# An Antibody Fv against a Sigma-Factor Sensor, Mutation by Mutation

The target is the sensor of ECF-type sigma factor from Chitinophagaceae, possibly only one domain of it.

Target sequence: MTEKFTLLLVLLININYICFAQPQQNSKRADSLQVEFLTKELDLTSEESDKLWPVYNNYKNEIRNIRKEDQSDQIVLDEKVLNIRKKYKDDFKAVLGSDERVNKLFVAEKNFMEMLRKELIKRNIKREGT

Starting antibody, heavy chain (HC) and light chain (LC), each numbered sequentially: VH: QVQLQESGPGLVAPSQSLSITCTVSGFSLTSYDVNWVRQPPGKGLEWLGMIYSDGDTDYNSALKSRLSISKDNSKSQVFLKMNSLHTDDTARYYCAREWRISMDYWGQGTTLTVSS VL: DIVLTQSPASLSASVGETVTITCRASGNLYFSLAWYQQKQGKSPQLLVYYTDRLADGVPSRFSGSGSGTQYSLKINSLQPDDFGSYYCQHGDFWGITFGGGTKLEIK

Folding the sequences together gives this model.
């Protein structure tokens, strides 16, 4: 595995931390945007939505709680986040019905977090540029 | 039944300040965000800013230095304040409830005229 | 900031016709686009949210579509009550933007 691949994995994990820890004034709009984005990407039925969002919200709350702890070691933090994702994988499968749709959920989450990161960087460049 | 109603001064001189009150009923300001939008005569809609259910605010970047949004949850009131008024600030001012990144209920609006 | 450009700026049509109004964005909206109807002298009313979802009480002859930078509102079988102005709206992490509007007039 090349150093480029390892660096990319660390960057993607850090993007997820940034999105979950973004400023208070924007967190609620980001959550609403994420719900709508994931609903469309997975083509969720009403029944699936009713079952998914409570589980997904618990998953997100556990990620947030880890970020509230003292995080002096970045590798330990990344391991804790990965373990939470592994913990919830079977719960997501129970709602979504297949490993394929669970993979779609995590891919869609990654795509949303990348979109959020790009928008944050674009906003910061505009503010610092003239 | 969800309702929003704006009340304001109607006529204000240039360089003065505006204060508009949005009174809501049928929902709690601790559960919903509220937006402020204005519409100059014969023109389109312009977003001014919003206040979140927890009291945080966001503003239109072009107007941010002149705007302040606050609320009193117990009185079901949201307040818009705008300083250093220009004649270009003449418009109908609306408050609207946010729902799914949209505005599902709007007040009737209140007209502000900025004139000497 | 995102800029929304609506076209046409104005449109004349007859009762019973089908019309399409477009909203073009300066960047990807990620489906976060709503449509509003404003009748003369009235407040705006939500028609469509998140590209293609009808708000409660909106007739099914209204439909939204789009992706990326291009979105549309289609009104089938125009009724007399449909004449007025239409606005698109985007909301993102930092704020809300409206299109310039489209005025729909009876021919």
């Amino acid at each position: 595995m090349t150093e480029k691949f390892t660096l990319l994995l660390v960057l993607l994990i850090n993007i997820n931390y940034i999105c979950f820890a973004q400023p208070q004034q924007n967190s609620k709009r980001a959550d609403s945007l994420q719900v709508e984005f994931l609903t469309k990407e997975l083509d969720l039925t009403s029944e699936e939505s009713d079952k998914l969002w409570p589980v997904y919200n618990n998953y997100k709350n556990e990620i947030r709680n880890i970020r509230k702890e003292d995080q002096s070691d970045q590798i330990v933090l990344d391991e804790k986040v990965l373990n939470i994702r592994k913990k919830y994988k079977d719960d997501f499968k129970a709602v979504l019905g297949s490993d394929e749709r669970v993979n779609k959920l995590f891919v869609a989450e990654k795509n949303f977090m990348e979109m959020l990161r790009k928008e944050l960087i674009k906003r910061n460049i505009k503010r610092e540029g003239t | 039944q969800v309702q929003l109603q704006e009340s304001g001064p109607g006529l204000v001189a240039p360089s003065q300040s505006l204060s508009i009150t949005c009174t809501v009923s049928g929902f709690s300001l601790t559960s919903y965000d509220v937006n402020w939008v204005r519409q100059p005569p014969g023109k389109g809609l312009e977003w001014l800013g919003m206040i979140y259910s927890d009291g945080d605010t966001d503003y239109n970047s072009a107007l941010k230095s002149r705007l302040s949004i606050s609320k009193d949850n117990s009185k079901s009131q949201v307040f818009l304040k705008m300083n250093s008024l220009h004649t270009d600030d003449t418009a109908r001012y609306y408050c609207a409830r946010e729902w799914r990144i949209s505005m599902d209920y709007w007040g009737q609006g209140t007209t502000l005229t900025v004139s000497s | 900031d995102i800029v929304l450009t609506q076209s046409p700026a104005s449109l004349s049509a007859s009762v019973g016709e089908t019309v399409t109004i477009t909203c073009r964005a300066s960047g990807n909206l990620y489906f976060s686009l709503a449509w509003y109807q404003q009748k003369q002298g009235k407040s705006p009313q939500l028609l469509v949210y998140y590209t293609d979802r009808l708000a409660d009480g909106v007739p099914s002859r209204f439909s939204g579509s789009g992706s990326g930078t291009q979105y549309s509102l289609k009104i089938n079988s125009l009724q007399p009550d449909d004449f007025g102005s239409y606005y698109c709206q985007h909301g993102d992490f930092w704020g809300i933007t409206f299109g310039g509007g489209t005025k729909l007039e009876i021919k």

The structures are computer models, and effects on binding were likewise estimated by computation, from how a model rated each interface, not measured.

## The Light-Chain Loops and the Tip of CDR-H3

The first mutant combined LC Y50E in CDR-L2 with LC F93V in CDR-L3. In the parent sequence, Y50 packed on target residues E36, F37 and K40 and hydrogen-bonded to the backbone of F37, while F93 packed on A30, L33, L116 and E119. The double mutant ranked worse than the parent, which was kept. The model settled on no reliable binding pose, so the new contacts cannot be read. One plausible factor is that both mutations removed an aromatic ring from the interface, but the pair does not show which mattered more.

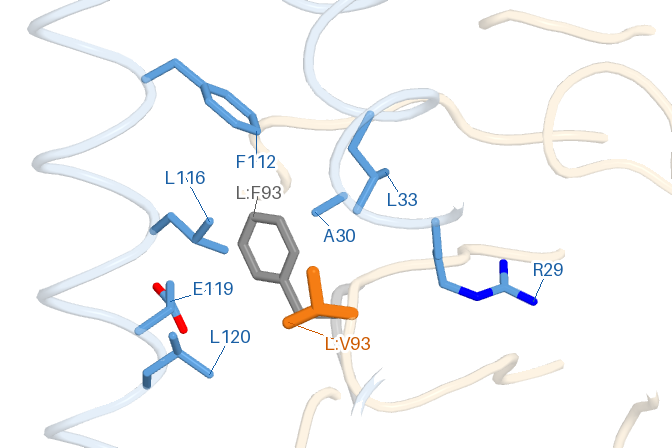
LC F93V, with the old side chain in gray, the new one in orange and target residues, including A30, L33, L116 and E119, in blue. Throughout, dashed lines are the polar contacts of just the one model drawn; the description keeps to bonds found in a majority of the models.

The next mutant carried LC F31L alone, in CDR-L1, where F31 packed on the target's K40. Its predicted binding was about the same as the parent's, and the mutation was not carried forward. L31 still packed on K40, although HC M50 no longer packed on R29. Leucine is also hydrophobic, which may explain why the exchange cost so little.

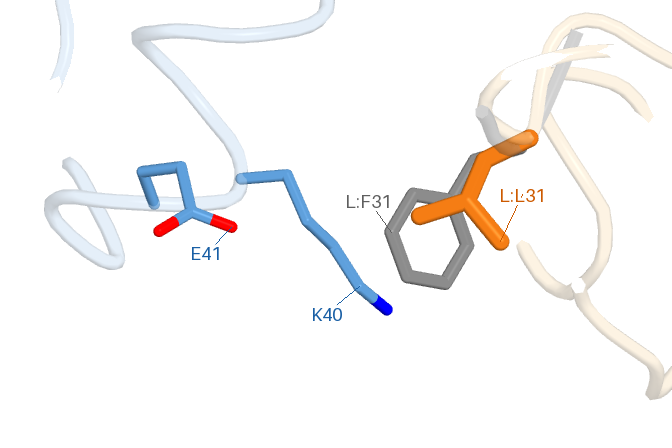
LC F31L beside target residues K40 and E41.

HC I101S, in CDR-H3, was then paired with LC F93V. I101 packed on target residues S32 and L33; F93 had the contacts described above. The pair was predicted to be neutral, and the parent sequence stayed in place. S101 hydrogen-bonded to E36, while V93 made only marginal contact with the target. The whole pose shifted: salt bridges from HC E98 to R29 and from HC R100 to E36 disappeared, while LC Y50 gained packing on T39. These exchanges may have balanced out. Because F93V was tolerated here, Y50E becomes the likelier source of the first mutant's predicted loss, though different partners make that uncertain.

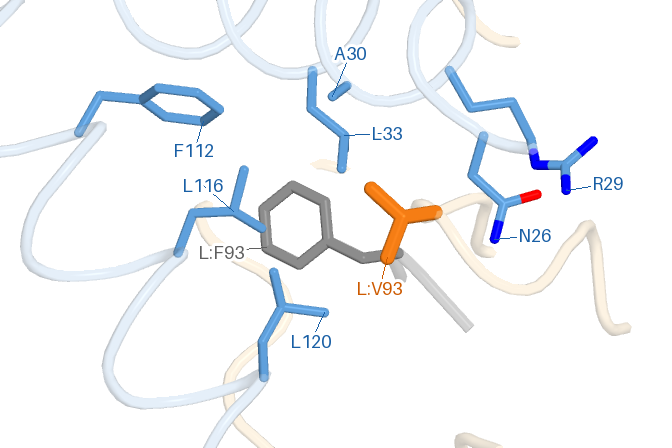
LC F93V in the mutant that also carried HC I101S, near target residues R29, A30, L33, L116 and L120.

## CDR-L1 beside M115 and E119

LC Y30I changed a CDR-L1 tyrosine that packed on the target's M115. This single mutant ranked better and became the new parent sequence. I30 packed on both M115 and E119, and LC F31 now packed on E36 and F37. The salt bridges from HC E98 and R100 were absent, so the predicted gain did not depend on them. Isoleucine's wholly nonpolar side chain probably suits M115.

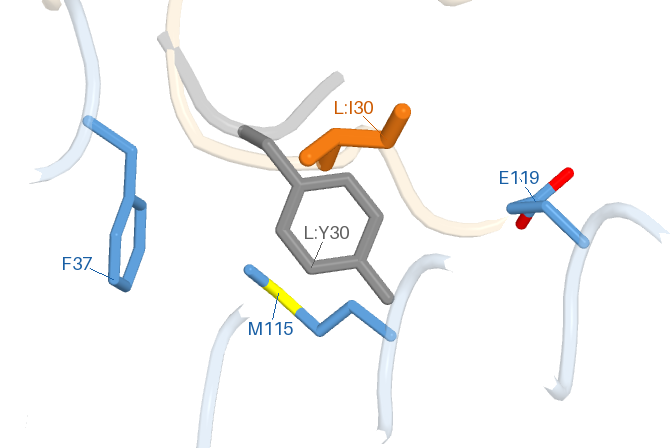
LC Y30I near target residues F37, M115 and E119.

The following mutant restored tyrosine with LC I30Y and added LC D92S in CDR-L3. I30 packed on M115 and E119; D92 made a backbone hydrogen bond to R29 and a salt bridge with R123. Predicted binding was essentially unchanged, so I30 and D92 were retained. Y30 kept the packing and added a hydrogen bond to E119, whereas S92 barely reached R29 and L33. Serine cannot replace aspartate's charge opposite R123, but the new tyrosine contact may have compensated. The result also leaves the advantage of I30 over Y30 less certain than the single mutant suggested.

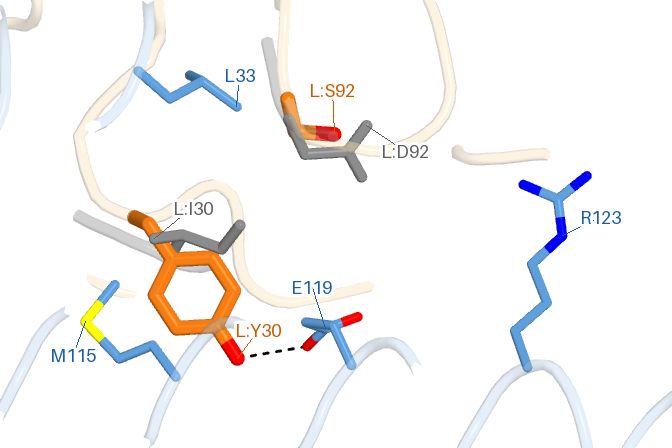
LC I30Y and LC D92S near target residues L33, M115, E119 and R123.

## CDR-H2, CDR-L2 and CDR-L3 around R29 and E36

HC Y52W, in CDR-H2, was combined with LC G91N, in CDR-L3. Y52 packed on the target's K28, and G91 lay at the edge of contact with R29 and L33. The mutant ranked better, and both mutations entered the parent sequence. W52 packed on K28, R29 and S32, while N91 hydrogen-bonded to R29. HC D58 also formed a salt bridge with R29. Tryptophan's larger aromatic surface offers a likely reason for the broader packing, but the share due to each mutation was still unresolved.

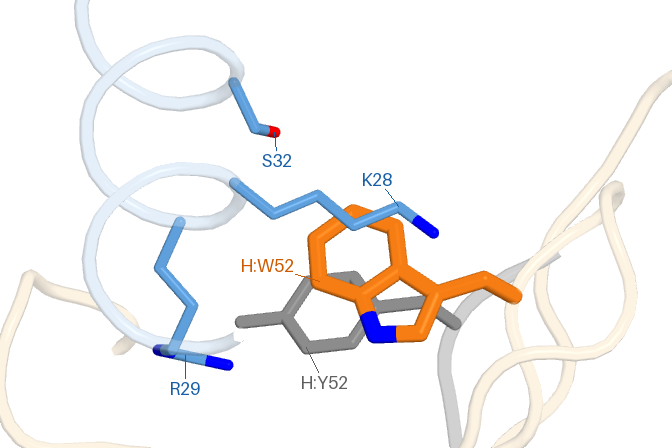
HC Y52W near target residues K28, R29 and S32.

LC Y50R returned to CDR-L2, this time with LC D92L. Y50 hydrogen-bonded to the target's E36, packed on E36 and K40, and made a backbone hydrogen bond to K40; D92 made a backbone hydrogen bond to R29. The mutant ranked far worse and was set aside. R50 formed a salt bridge with E36 and still packed on K40, and L92 packed on L33. The new charge pairing evidently did not offset the other changes. Arginine lacks tyrosine's aromatic ring, as glutamate did, which may have contributed, but D92L could share the blame.

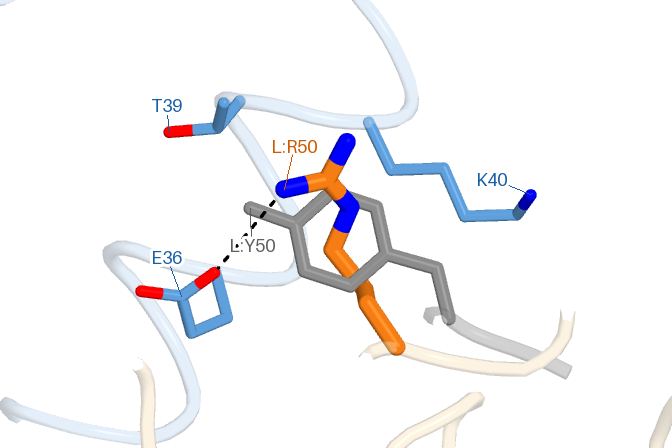
LC Y50R near target residues E36, T39 and K40.

HC W52Y and HC I101T were tested together. W52 packed on the target's K28, R29 and S32, and I101 packed on L33 and E36. The pair was predicted to diminish binding, leaving the parent sequence unchanged. Y52 packed on K28 and R29 and hydrogen-bonded to R29, but lost S32; T101 kept only E36. Both replacements offered less nonpolar surface, a plausible cause that does not separate their effects.

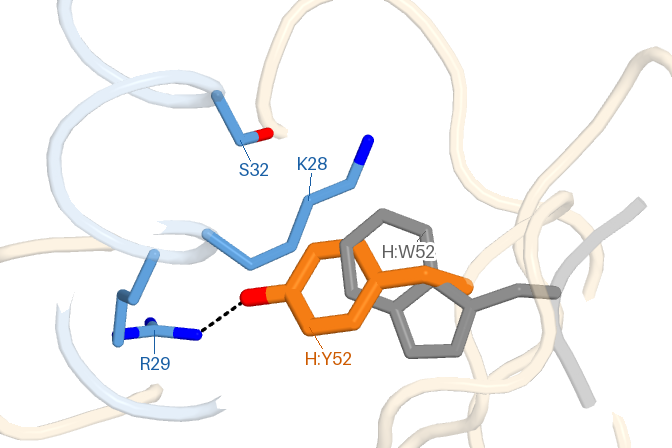
HC W52Y near target residues K28, R29 and S32.

Two CDR-L3 mutations, LC N91S and LC G95W, came next. N91 hydrogen-bonded to the target's R29, as did the backbone of G95. Predicted binding was weaker, and neither mutation was adopted. S91 kept a hydrogen bond to R29, but W95 only grazed R29, R123 and R127, and HC D58 lost its salt bridge with R29. Replacing glycine with bulky tryptophan may have disturbed this region, though the pair leaves that unproven.

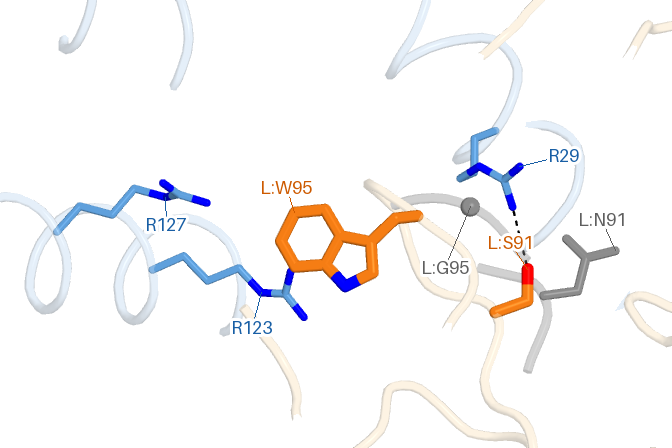
LC N91S and LC G95W near target residues R29, R123 and R127.

## CDR-H2 and Its Light-Chain Neighbors

HC T57M altered a CDR-H2 residue that barely approached the target's Q25. The mutation was predicted to be neutral, so T57 remained. M57 had no lasting contact with the target. With so little interaction before or after, a small effect is unsurprising.

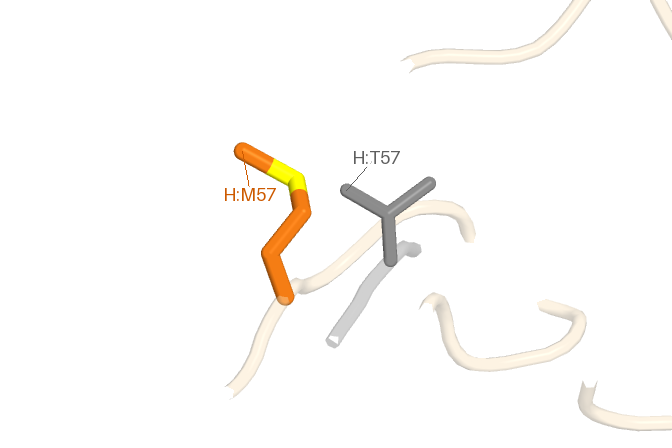
HC T57M, with no target residue close enough to be drawn.

HC D58W, in CDR-H2, was paired with HC R100H, in CDR-H3. D58 packed on and hydrogen-bonded to the target's Q25 and formed a salt bridge with R29; R100 was only marginally near E36, T39 and L44. The mutant ranked far worse, and the parent was retained. W58 packed on R29, while H100 had no steady contact. Tryptophan cannot supply aspartate's negative charge opposite R29, a likely contributor, although R100H was not tested separately.

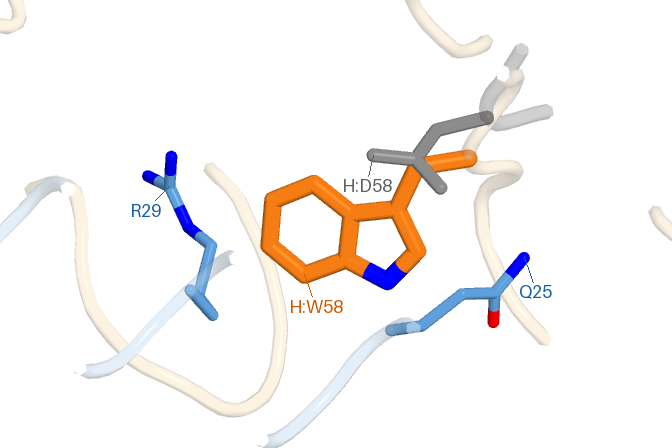
HC D58W near target residues Q25 and R29.

HC W52Y was then made by itself, replacing the tryptophan that packed on the target's K28, R29 and S32. It was predicted to be deleterious, and W52 was kept. Y52 now scarcely touched Q25 and R29. This single mutant isolates a predicted advantage for tryptophan over tyrosine, probably through its larger aromatic surface.

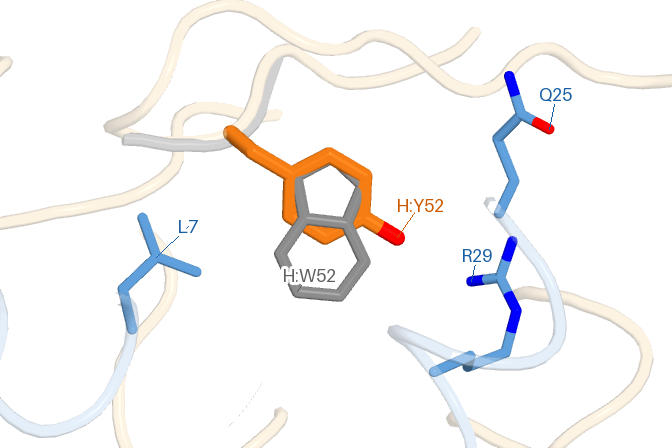
HC W52Y near target residues Q25 and R29, with the old binder laid onto the new pose.

LC F31K replaced the CDR-L1 phenylalanine that packed on the target's L33, E36 and F37. Predicted binding barely moved, and F31 stayed in the parent sequence. K31 made no steady contact, but HC R100 gained a salt bridge with E36. That new charge pairing may have offset the lost packing.

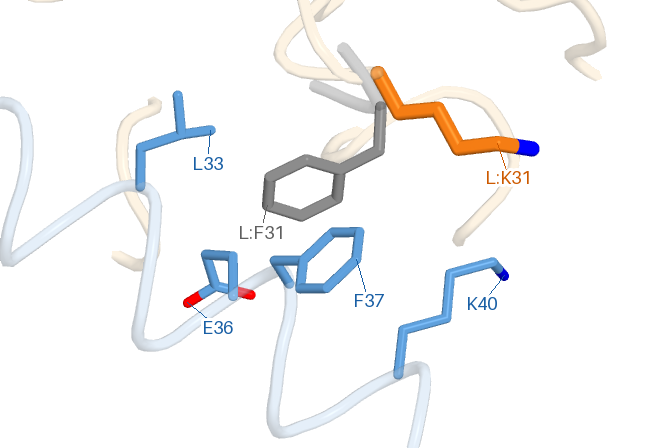
LC F31K near target residues L33, E36, F37 and K40.

HC W52Y was next joined to LC N91S. W52 packed on the target's K28, R29 and S32, and N91 hydrogen-bonded to R29. The double mutant ranked worse, so both parent residues remained. Y52 packed on K28 and R29 and hydrogen-bonded to R29, as S91 also did. Salt bridges from HC D58 to R29 and from LC D52 to K40 were lost. The smaller aromatic ring at position 52 again offers a likely explanation; any effect of N91S remains unresolved.

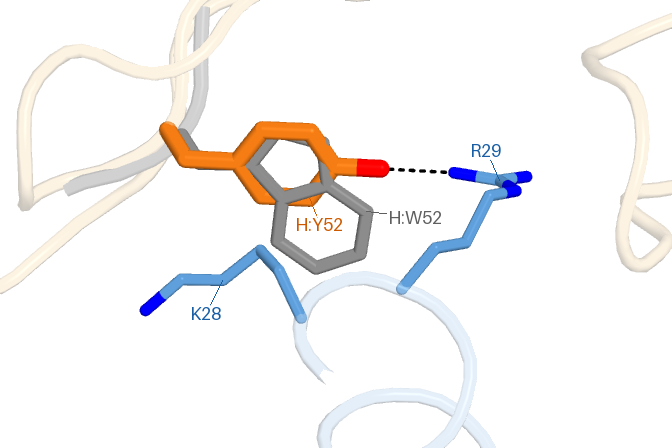
HC W52Y near target residues K28 and R29, with the old binder laid onto the new pose.

HC D58T accompanied LC F31I. D58 contacted the target's Q25 and formed the salt bridge with R29, while F31 packed on L33, E36 and F37. A large predicted loss followed, and neither mutation was accepted. T58 hydrogen-bonded to Q25 but no longer engaged R29; I31 packed on L33 and F37 and made a backbone hydrogen bond to K40. Since leucine and lysine had been tolerated at position 31, the loss of charge at position 58 is the likelier problem, though not an isolated one.

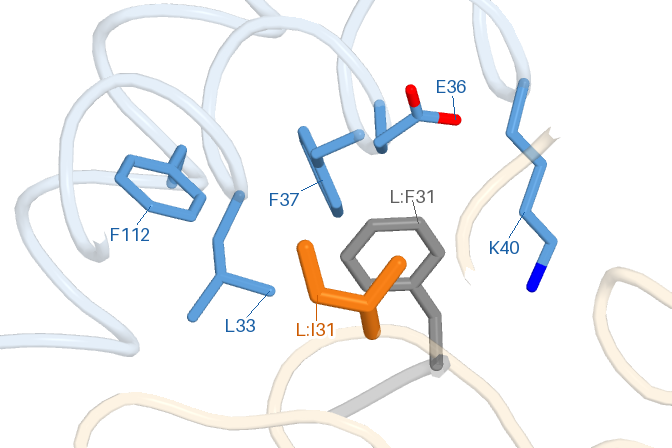
LC F31I near target residues L33, E36, F37, K40 and F112.

HC D58Q was combined with LC G95D. D58 had the same contacts with the target's Q25 and R29, and the backbone of G95 hydrogen-bonded to R29. The mutant ranked better and became the parent sequence. Q58 hydrogen-bonded to R29, while D95 came only marginally near R123. Glutamine is uncharged but polar, and may serve R29 through that hydrogen bond; the contribution of G95D is unknown.

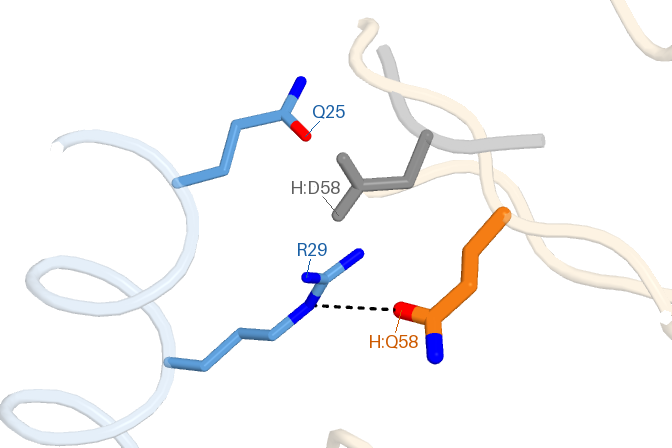
HC D58Q near target residues Q25 and R29.

This last mutant was the best design overall, ranking far better than the starting antibody. It carried LC Y30I, HC Y52W, LC G91N, HC D58Q and LC G95D.

Final antibody: VH: QVQLQESGPGLVAPSQSLSITCTVSGFSLTSYDVNWVRQPPGKGLEWLGMIWSDGDTQYNSALKSRLSISKDNSKSQVFLKMNSLHTDDTARYYCAREWRISMDYWGQGTTLTVSS VL: DIVLTQSPASLSASVGETVTITCRASGNLIFSLAWYQQKQGKSPQLLVYYTDRLADGVPSRFSGSGSGTQYSLKINSLQPDDFGSYYCQHNDFWDITFGGGTKLEIK

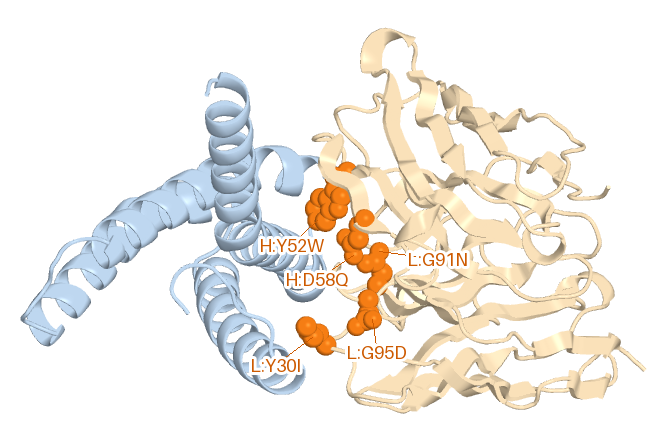
The whole final complex, with the target in pale blue, the binder in pale orange and the side chains that differ from the start as orange spheres.

## What This Target Wants from a Binder

The predictions favor a broad aromatic side chain at HC 52, set against target residues K28, R29 and S32. Tryptophan has the clearest support: tyrosine ranked worse there alone and in both pairs. At HC 58, they favor a polar side chain that engages R29. Aspartate and glutamine did so, whereas the tryptophan and threonine mutants fared far worse, albeit with partner mutations.

LC Y50 is best kept for its contacts with E36 and K40; glutamate and arginine both accompanied predicted losses, though never alone. A nonpolar residue at LC 30 suits M115, but tyrosine remained acceptable alongside D92S. LC 31 was tolerant, accepting leucine and lysine with little predicted change.

In CDR-L3, asparagine at LC 91 and aspartate at LC 95 belong to the best design, but neither was tested alone. Bulky tryptophan at LC 95 is worth avoiding, with the same caution. HC T57 offers little leverage. Overall, the predictions favor aromatic packing over K28 and R29, polar contacts to R29, and an intact tyrosine near E36 and K40.